# Shaping a nanobody against a carrier domain

How does a protein grip a surface where greasy side chains lie among charged ones? This site, on a carrier domain-containing protein from Flavobacteriales, mixes exposed leucines and valine with glutamates. A binder has to cover the hydrocarbon without leaving buried charges unpaired.

The target sequence: MENQEEVYEKVYGIIADIAECDVKDLSPDTDLSNEMGVTSLMGLEVLVELERNFEVSLDEEILIKMTTPKDIVAILNEELAN

The starting nanobody: QVQLQESGGGLVQAGGSLRLSCAVSGSVSSVDATGWYRQAPGKQREFVASIIVNGRIYYRDSVKGRFTISRDNAKNTVYLQMNSLKPEDTAVYYCNAKSLVSPDSLEFHSYWGQGTQVTVSS

The predicted pose of the binder on its target:
């Protein structure tokens, strides 16, 4: 059973590393593109890092749904169910 | 449109090595990430390694130090050098390419090869 706080911490760490920002500046509703300057290439890197950390393969429609950390966690919860 | 063709799979004893190749053709300049994924029978497809157009490389933790991904731009070919192979590495290995729709879009297209079988016997 995945602890939601643990999932958020991993997601925040990935975003902070790629966007070169402080995890303290991230919240579930942070708009990654508009608030943190996440570019399309950075978004692709976040997706790849999510695949690495959670040991999954994510479909191409996922990236457009990754607007906030909350969105990313919802995607991961769905992918990890089963 | 991007086409991918894997090669180099086969049967090898534990501790052995294989080098997988992925020939990339078509709109090769539009590819923003190339990588390797694998799927064992009855399991979901899982990440192995990826190389981003900016040069960053990512590895699944269990293969780090044993596998090396590389790209030959002149040949439009991506390689996966697999050393110290274990029976757990047995799977069909797929090459994947991701191509962003535009620099300002969070949309990408994903292209897959047909896969190459890697079997590691103990």
């Amino acid at each position: 059973m995945e602890n939601q706080e643990e999932v958020y911490e991993k997601v925040y760490g990935i975003i902070a590393d790629i966007a070169e920002c402080d995890v303290k500046d991230l919240s579930p509703d942070t708009d990654l593109s508009n608030e943190m300057g996440v570019t399309s290439l950075m978004g692709l890197e976040v997706l790849v890092e999510l695949e690495r950390n959670f040991e999954v393969s994510l479909d191409e429609e996922i990236l457009i749904k990754m607007t906030t950390p909350k969105d990313i966690v919802a995607i991961l919860n769905e992918e990890l169910a089963n | 449109q991007v086409q991918l063709q894997e090669s180099g799979g086969g049967l090898v004893q534990a501790g052995g090595s294989l080098r997988l190749s992925c020939a990339v053709s078509g709109s090769v300049s539009s590819v923003d990430a190339t990588g390797w994924y694998r799927q064992a029978p009855g399991k979901q497809r899982e990440f192995v390694a990826s190389i981003i157009v900016n040069g960053r490389i990512y590895y699944r933790d269990s293969v780090k130090g044993r596998f090396t991904i590389s790209r030959d731009n002149a040949k439009n070919t991506v390689y996966l050098q697999m050393n110290s192979l274990k029976p757990e590495d047995t799977a069909v290995y797929y090459c994947n390419a991701k191509s962003l729709v535009s620099p300002d879009s969070l949309e990408f297209h994903s292209y897959w090869g047909q896969g190459t079988q890697v079997t590691v016997s103990s």

All structures and outcomes here are model predictions, untested by experiment. Numbering is sequential along each chain, not an antibody scheme. Every replacement is in the binder, and each design is compared with the parent sequence, the best so far.

## 1. F108W

F108, in CDR3, rests against target L44, L47, E60 and L63. Which binds more strongly, F108W or the parent sequence? Neither; the predictions look equivalent. Tryptophan shifts toward target S40, G43, I64 and M66, while binder S110 loses its hold on target E60. Gains and losses may cancel.

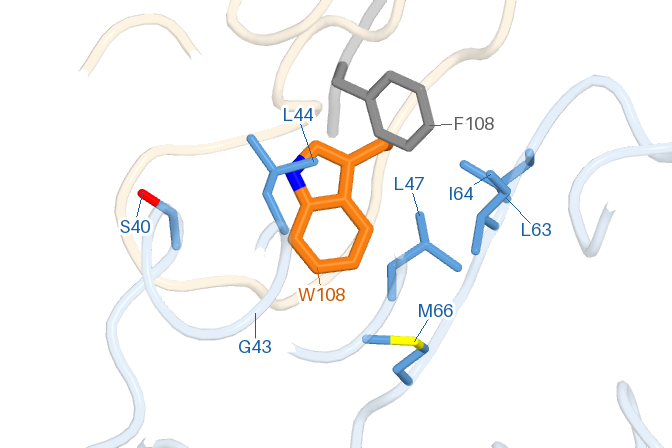
F108W beside target L44, L47 and I64, with the old side chain gray, the new one orange and target residues blue. Only one of the repeated predictions is pictured each time, with dashes for its possible hydrogen bonds; the description keeps to bonds found in a majority of the models.

## 2. A33V/D104N/L106G

A33 in CDR1 grazes target L44; in CDR3, D104 grazes target S40 and L106 shares a backbone hydrogen bond with target I64. Do these replacements favour or disfavour complex formation? Neither, by prediction. Valine settles against L44, asparagine stays peripheral and glycine loses the hydrogen bond, possibly an even trade.

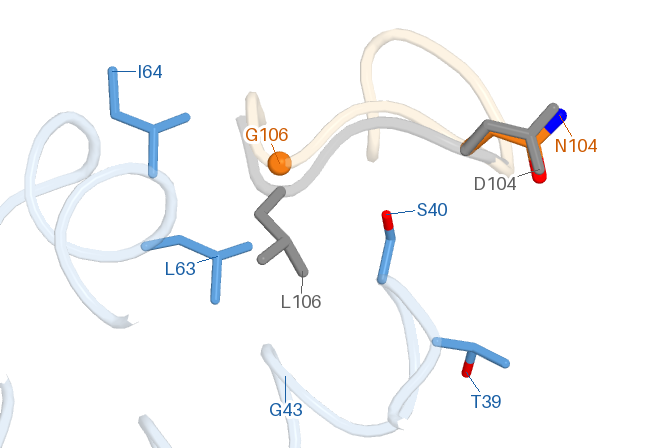
L106G and D104N near target S40, L63 and I64.

## 3. D32E/I52Y/L106Y

D32 in CDR1 brushes target L41 and L44, I52 in CDR2 meets target V48, and L106 bonds to target I64. Weaker or stronger with all three replaced? Weaker, the model predicts. Binder Y52 moves onto target L41, L44 and E45, and Y106 onto target T39 and S40. The framework loses packing on target E51 and S57, so the added bulk may unseat it.

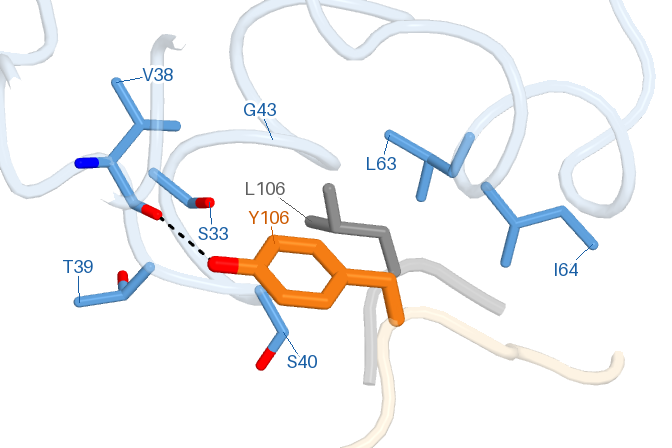
L106Y near target V38, T39, S40 and I64.

## 4. A33T/I52L/S110E

A33 and I52 face target L44 and V48, while the backbone of S110, in CDR3, hydrogen-bonds to target E60. Does variant or parent bind more strongly? The parent sequence, by prediction. The variant cannot be placed reliably; a new glutamate repelling E60 is one possible cause.

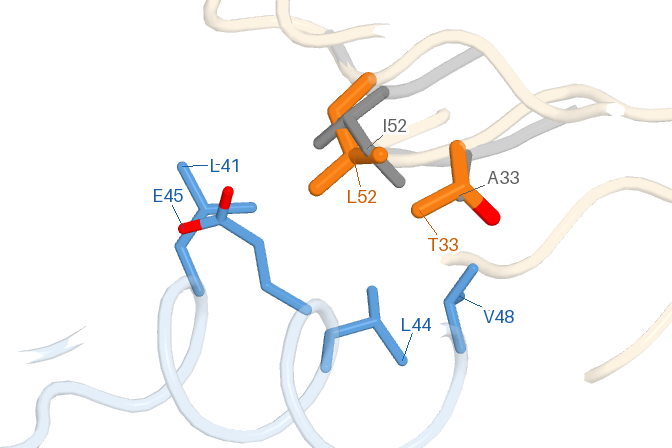
I52L and A33T near target L44, E45 and V48.

## 5. Y59R/K98M/L100W

Y59 in CDR2 skims target R52. In CDR3, K98 forms a salt bridge with target E51, and L100 covers target S40, L41 and L44. Is binding helped or hindered? Hindered, in the model, which finds no dependable arrangement. Methionine cannot pair with a carboxylate and tryptophan may crowd the surface, but their effects are inseparable here.

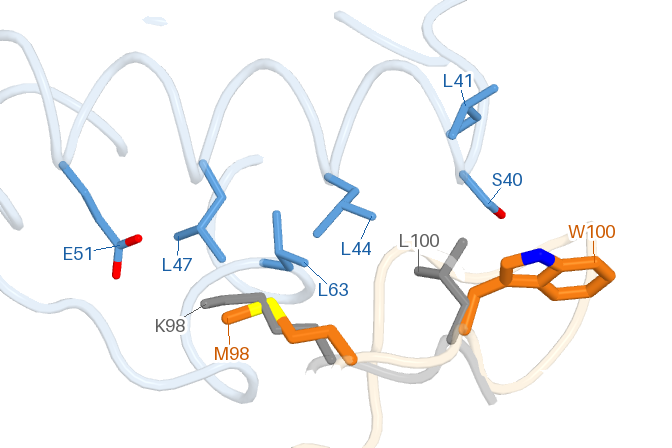
K98M and L100W near target L41, L44 and E51.

## 6. Y58K

Y58, in CDR2, hydrogen-bonds to target E45 and lies across V48, E49 and R52. Weaker or stronger with lysine? Much stronger, by prediction. Lysine keeps that packing and forms salt bridges with both E45 and E49. Its positive tip probably suits two neighbouring acids better than a neutral hydroxyl does. Y58K enters the parent sequence.

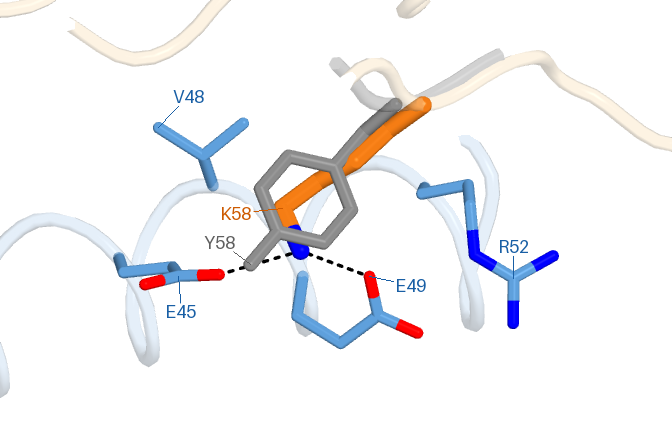
Y58K among target E45, V48, E49 and R52.

## 7. Y59F

Y59 only skims target R52. How does Y59F rank against the parent sequence? They look equivalent in predicted binding. Phenylalanine is just as peripheral, suggesting that the hydroxyl contributes little.

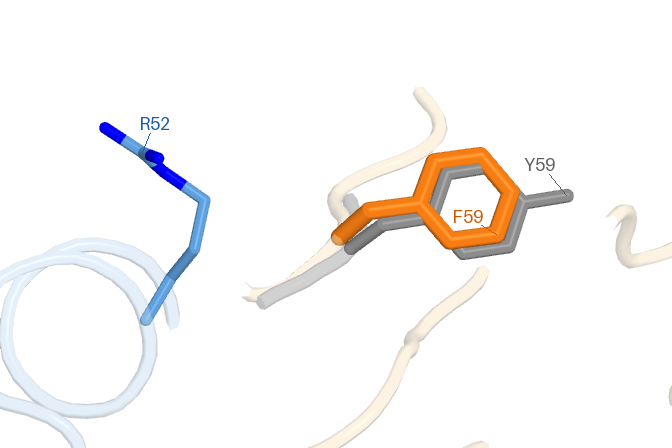
Y59F near target R52.

## 8. A33P/Y59L/L106I

A33 and Y59 lightly touch target L44 and R52, and L106 now leans on target I64. Is the complex favoured or disfavoured? Strongly disfavoured, the model says, with no trustworthy placement. Proline might distort the binder's backbone, though any of the three could contribute.

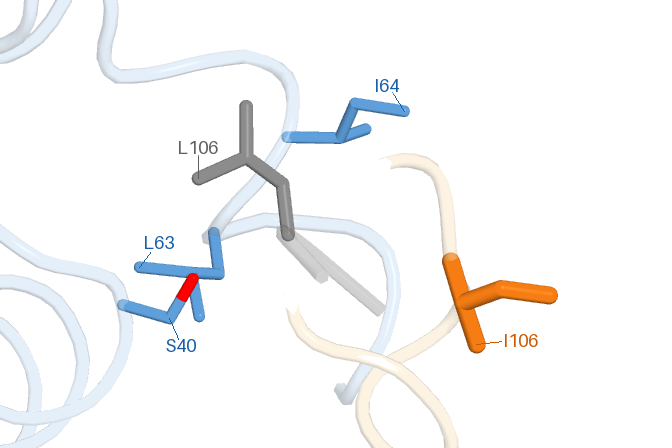
L106I near target S40, L63 and I64, with the variant laid onto the earlier design's pose.

## 9. F108L

F108 still sits against target L44, L47, E60 and L63. Does leucine make binding weaker or stronger? Stronger, by prediction. It gives up L47 but keeps the others. The contacts alone do not explain the gain; perhaps the smaller side chain fits more comfortably. F108L is carried forward.

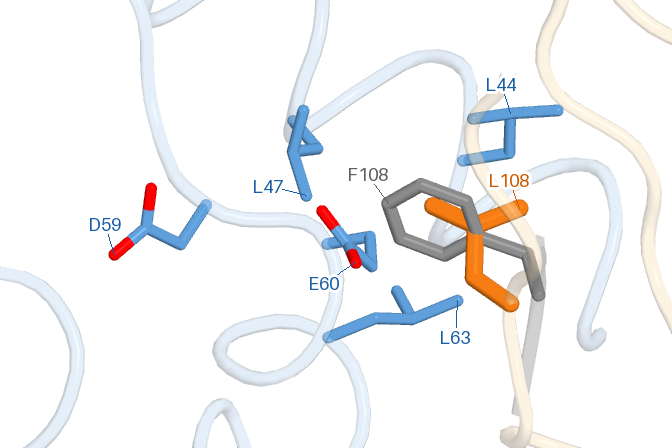
F108L beside target L44, L47, E60 and L63.

## 10. D104Y

D104 hardly reaches target S40. Which binds better, D104Y or the parent sequence? Neither is predicted to lead. Tyrosine also stays at the margin, where charge and size seem to matter little.

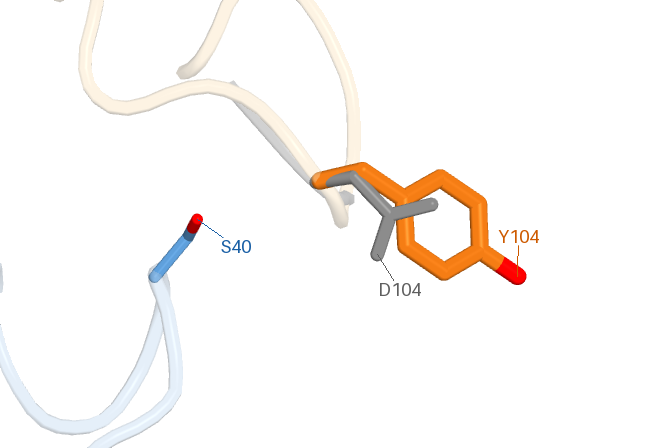
D104Y near target S40.

## 11. K98R

K98 touches target L44 and pairs with E51. Does arginine favour or disfavour the complex? Predicted formation is essentially unaffected. Arginine keeps both contacts and adds a hydrogen bond to the backbone of target L58. Either positive side chain apparently serves, and the parent keeps lysine.

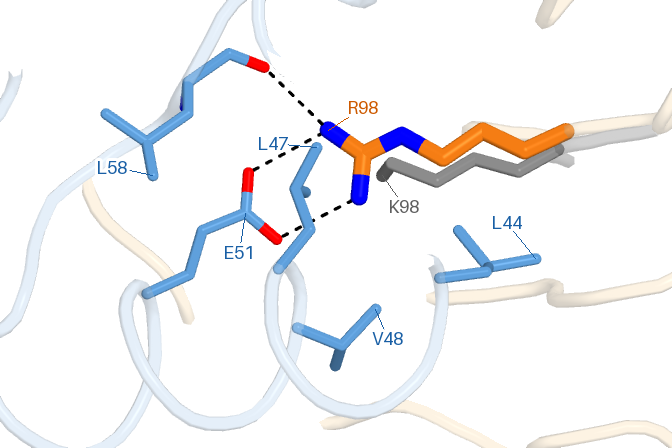
K98R near target L44, E51 and L58.

## 12. I52L

I52 rests on target V48. Weaker or stronger with its isomer? Neither, by prediction. Leucine lies against target E45 instead, plausibly exchanging one modest contact for another.

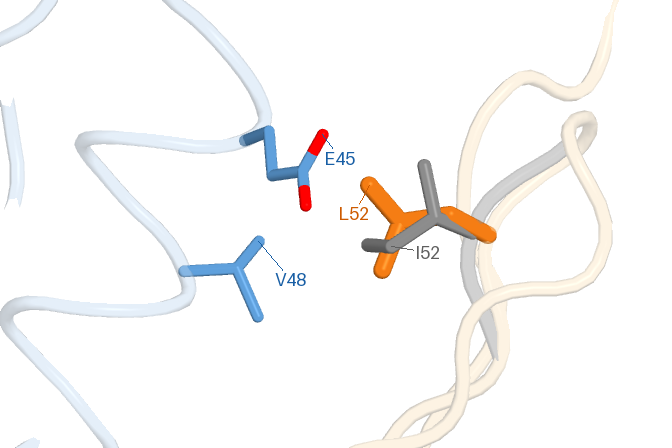
I52L between target E45 and V48.

## 13. I57L/K98R/L106F

I57, in CDR2, has no persistent target contact; K98 pairs with target E51; L106 now touches target S40, L63 and I64. Does variant or parent rank higher? The variant is predicted to bind more strongly. Binder L57 stays clear, R98 again reaches the target L58 backbone, and F106 extends its coverage to target S33 and T39. The broader ring is a plausible contributor, since K98R alone changed little, but it is not isolated. All three are carried forward.

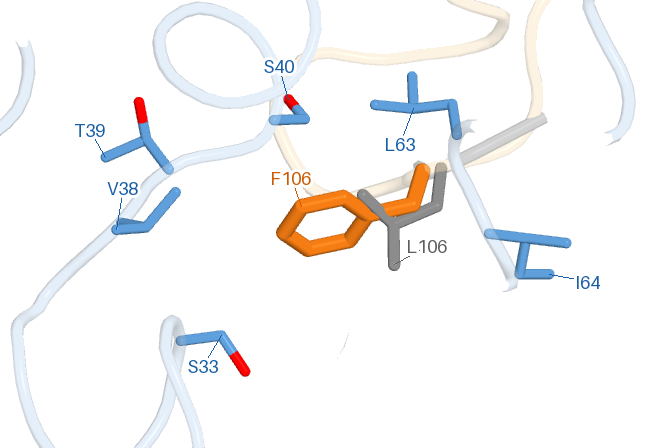
L106F beside target S33, T39, S40, L63 and I64.

## 14. A33Y

A33 now nestles against target L44. Does tyrosine help or hinder complex formation? It hinders, by prediction. The ring lands on target V48, binder K58 loses its salt bridge to target E45, and binder S105 its hydrogen bond to target S40. The space seems too tight for it.

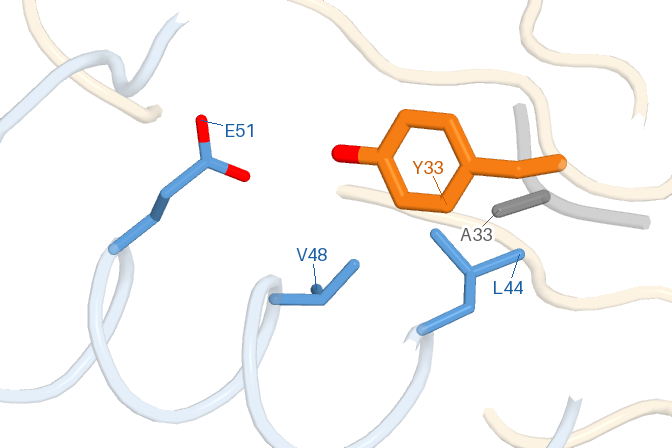
A33Y near target L44, V48 and E51.

## 15. Y59T/R98T/L100F

Y59 skims target R52, R98 pairs with target E51, and L100 covers target S40 and L41. Weaker or stronger after these replacements? Far weaker, by prediction, and the binder's position is uncertain. As in design 5, removing the charge at 98 and enlarging 100 are both suspects.

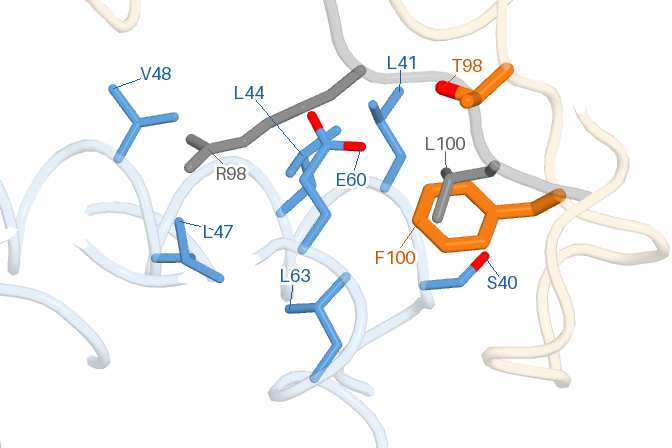
L100F and R98T near target S40, L41 and L44.

## 16. R56K/L100R/L108I

R56 in CDR2 pairs with target E45, L100 covers target S40 and L41, and L108 meets target L44, E60 and L63. Which binds more strongly, variant or parent? The parent sequence, in the model. Binder K56 keeps its salt bridge and R100 hydrogen-bonds to S40, but I108 loses L44 and S105 releases S40. Disturbed CDR3 packing may be responsible.

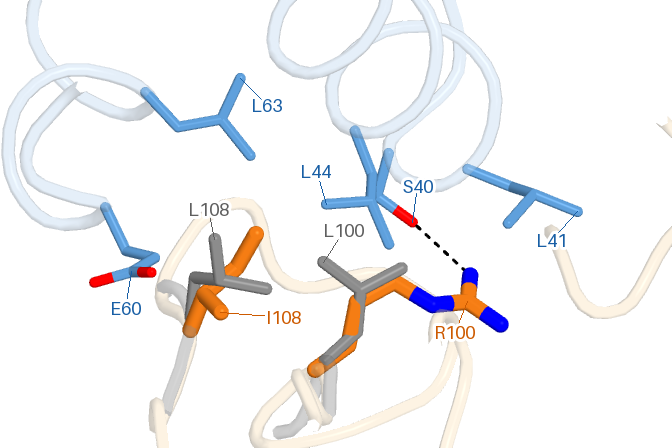
L108I and L100R near target S40, L41, L44 and L63.

## 17. L100Y

L100 lies over target S40 and L41. Is the complex favoured or disfavoured by tyrosine? Heavily disfavoured, by prediction. Tyrosine hydrogen-bonds to the target backbone at S40 and L44 but leaves L41. Binder S105 loses target S40, and F106 loses target S33 and L63. The new bonds apparently cannot repay the disruption of the loop.

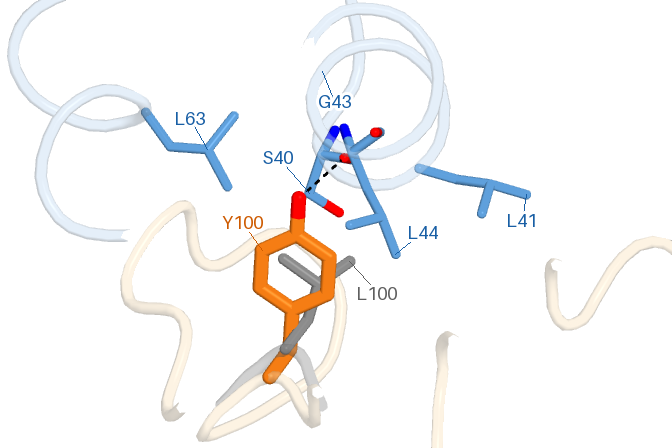
L100Y near target S40, L41, L44 and L63.

## 18. K58Y/R98K/F106G

K58 bridges target E45 and E49, R98 pairs with target E51, and F106 spans target S33 to I64 across the surface. Weaker or stronger with all three exchanged? Much weaker, by prediction. The salt bridges from both positions vanish, and glycine offers only a backbone hydrogen bond to target S40. Design 6 suggests that restoring tyrosine explains some of the loss.

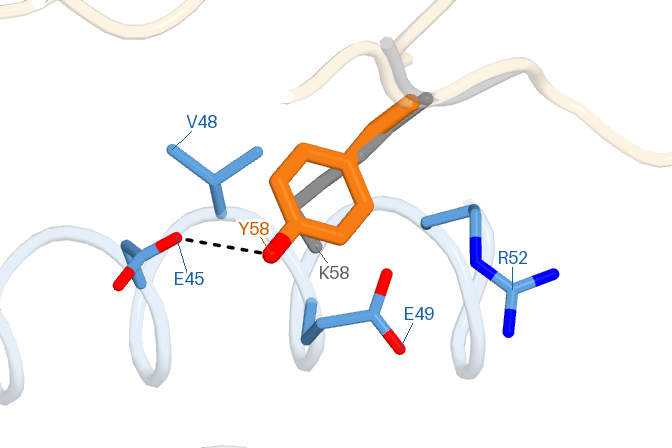
K58Y among target E45, V48, E49 and R52.

## What this target wants

The best design is design 13, carrying I57L/Y58K/K98R/L106F/F108L: QVQLQESGGGLVQAGGSLRLSCAVSGSVSSVDATGWYRQAPGKQREFVASIIVNGRLKYRDSVKGRFTISRDNAKNTVYLQMNSLKPEDTAVYYCNARSLVSPDSFELHSYWGQGTQVTVSS

Its predicted binding is far better than the start's, and its interface is modelled with confidence.

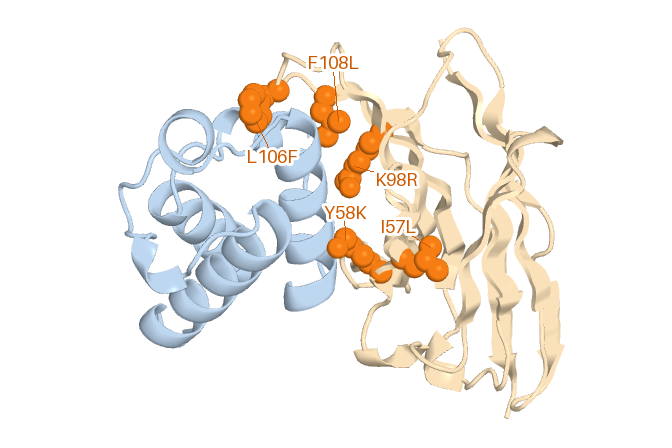
The final complex, target pale blue and binder pale orange, with side chains that differ from the start as orange spheres.

The predictions favour positive side chains facing the target's acids. Lysine at binder 58, between target E45 and E49, gives the clearest gain. Binder R56 also pairs with E45, and either lysine or arginine at 98 serves target E51. The framework adds contacts never varied here: binder Y37 and F47 around target E51, R60 with target E55, and D61 with target R52.

Over the hydrophobic patch, the predictions favour fit over bulk: a small residue at binder 33, isoleucine or leucine at 52, and leucine at 100 and 108. Phenylalanine at 106 covers the patch's edge, though its benefit appears only in combination. Binder 104 tolerates varied side chains.

They disfavour tyrosine at 33 or 100, and every design that replaces L100 or removes the charge at 98 fares worse, mostly alongside other replacements. Extra contacts are no help in these models when they come at the cost of the salt bridges or CDR3's backbone hold on target S40.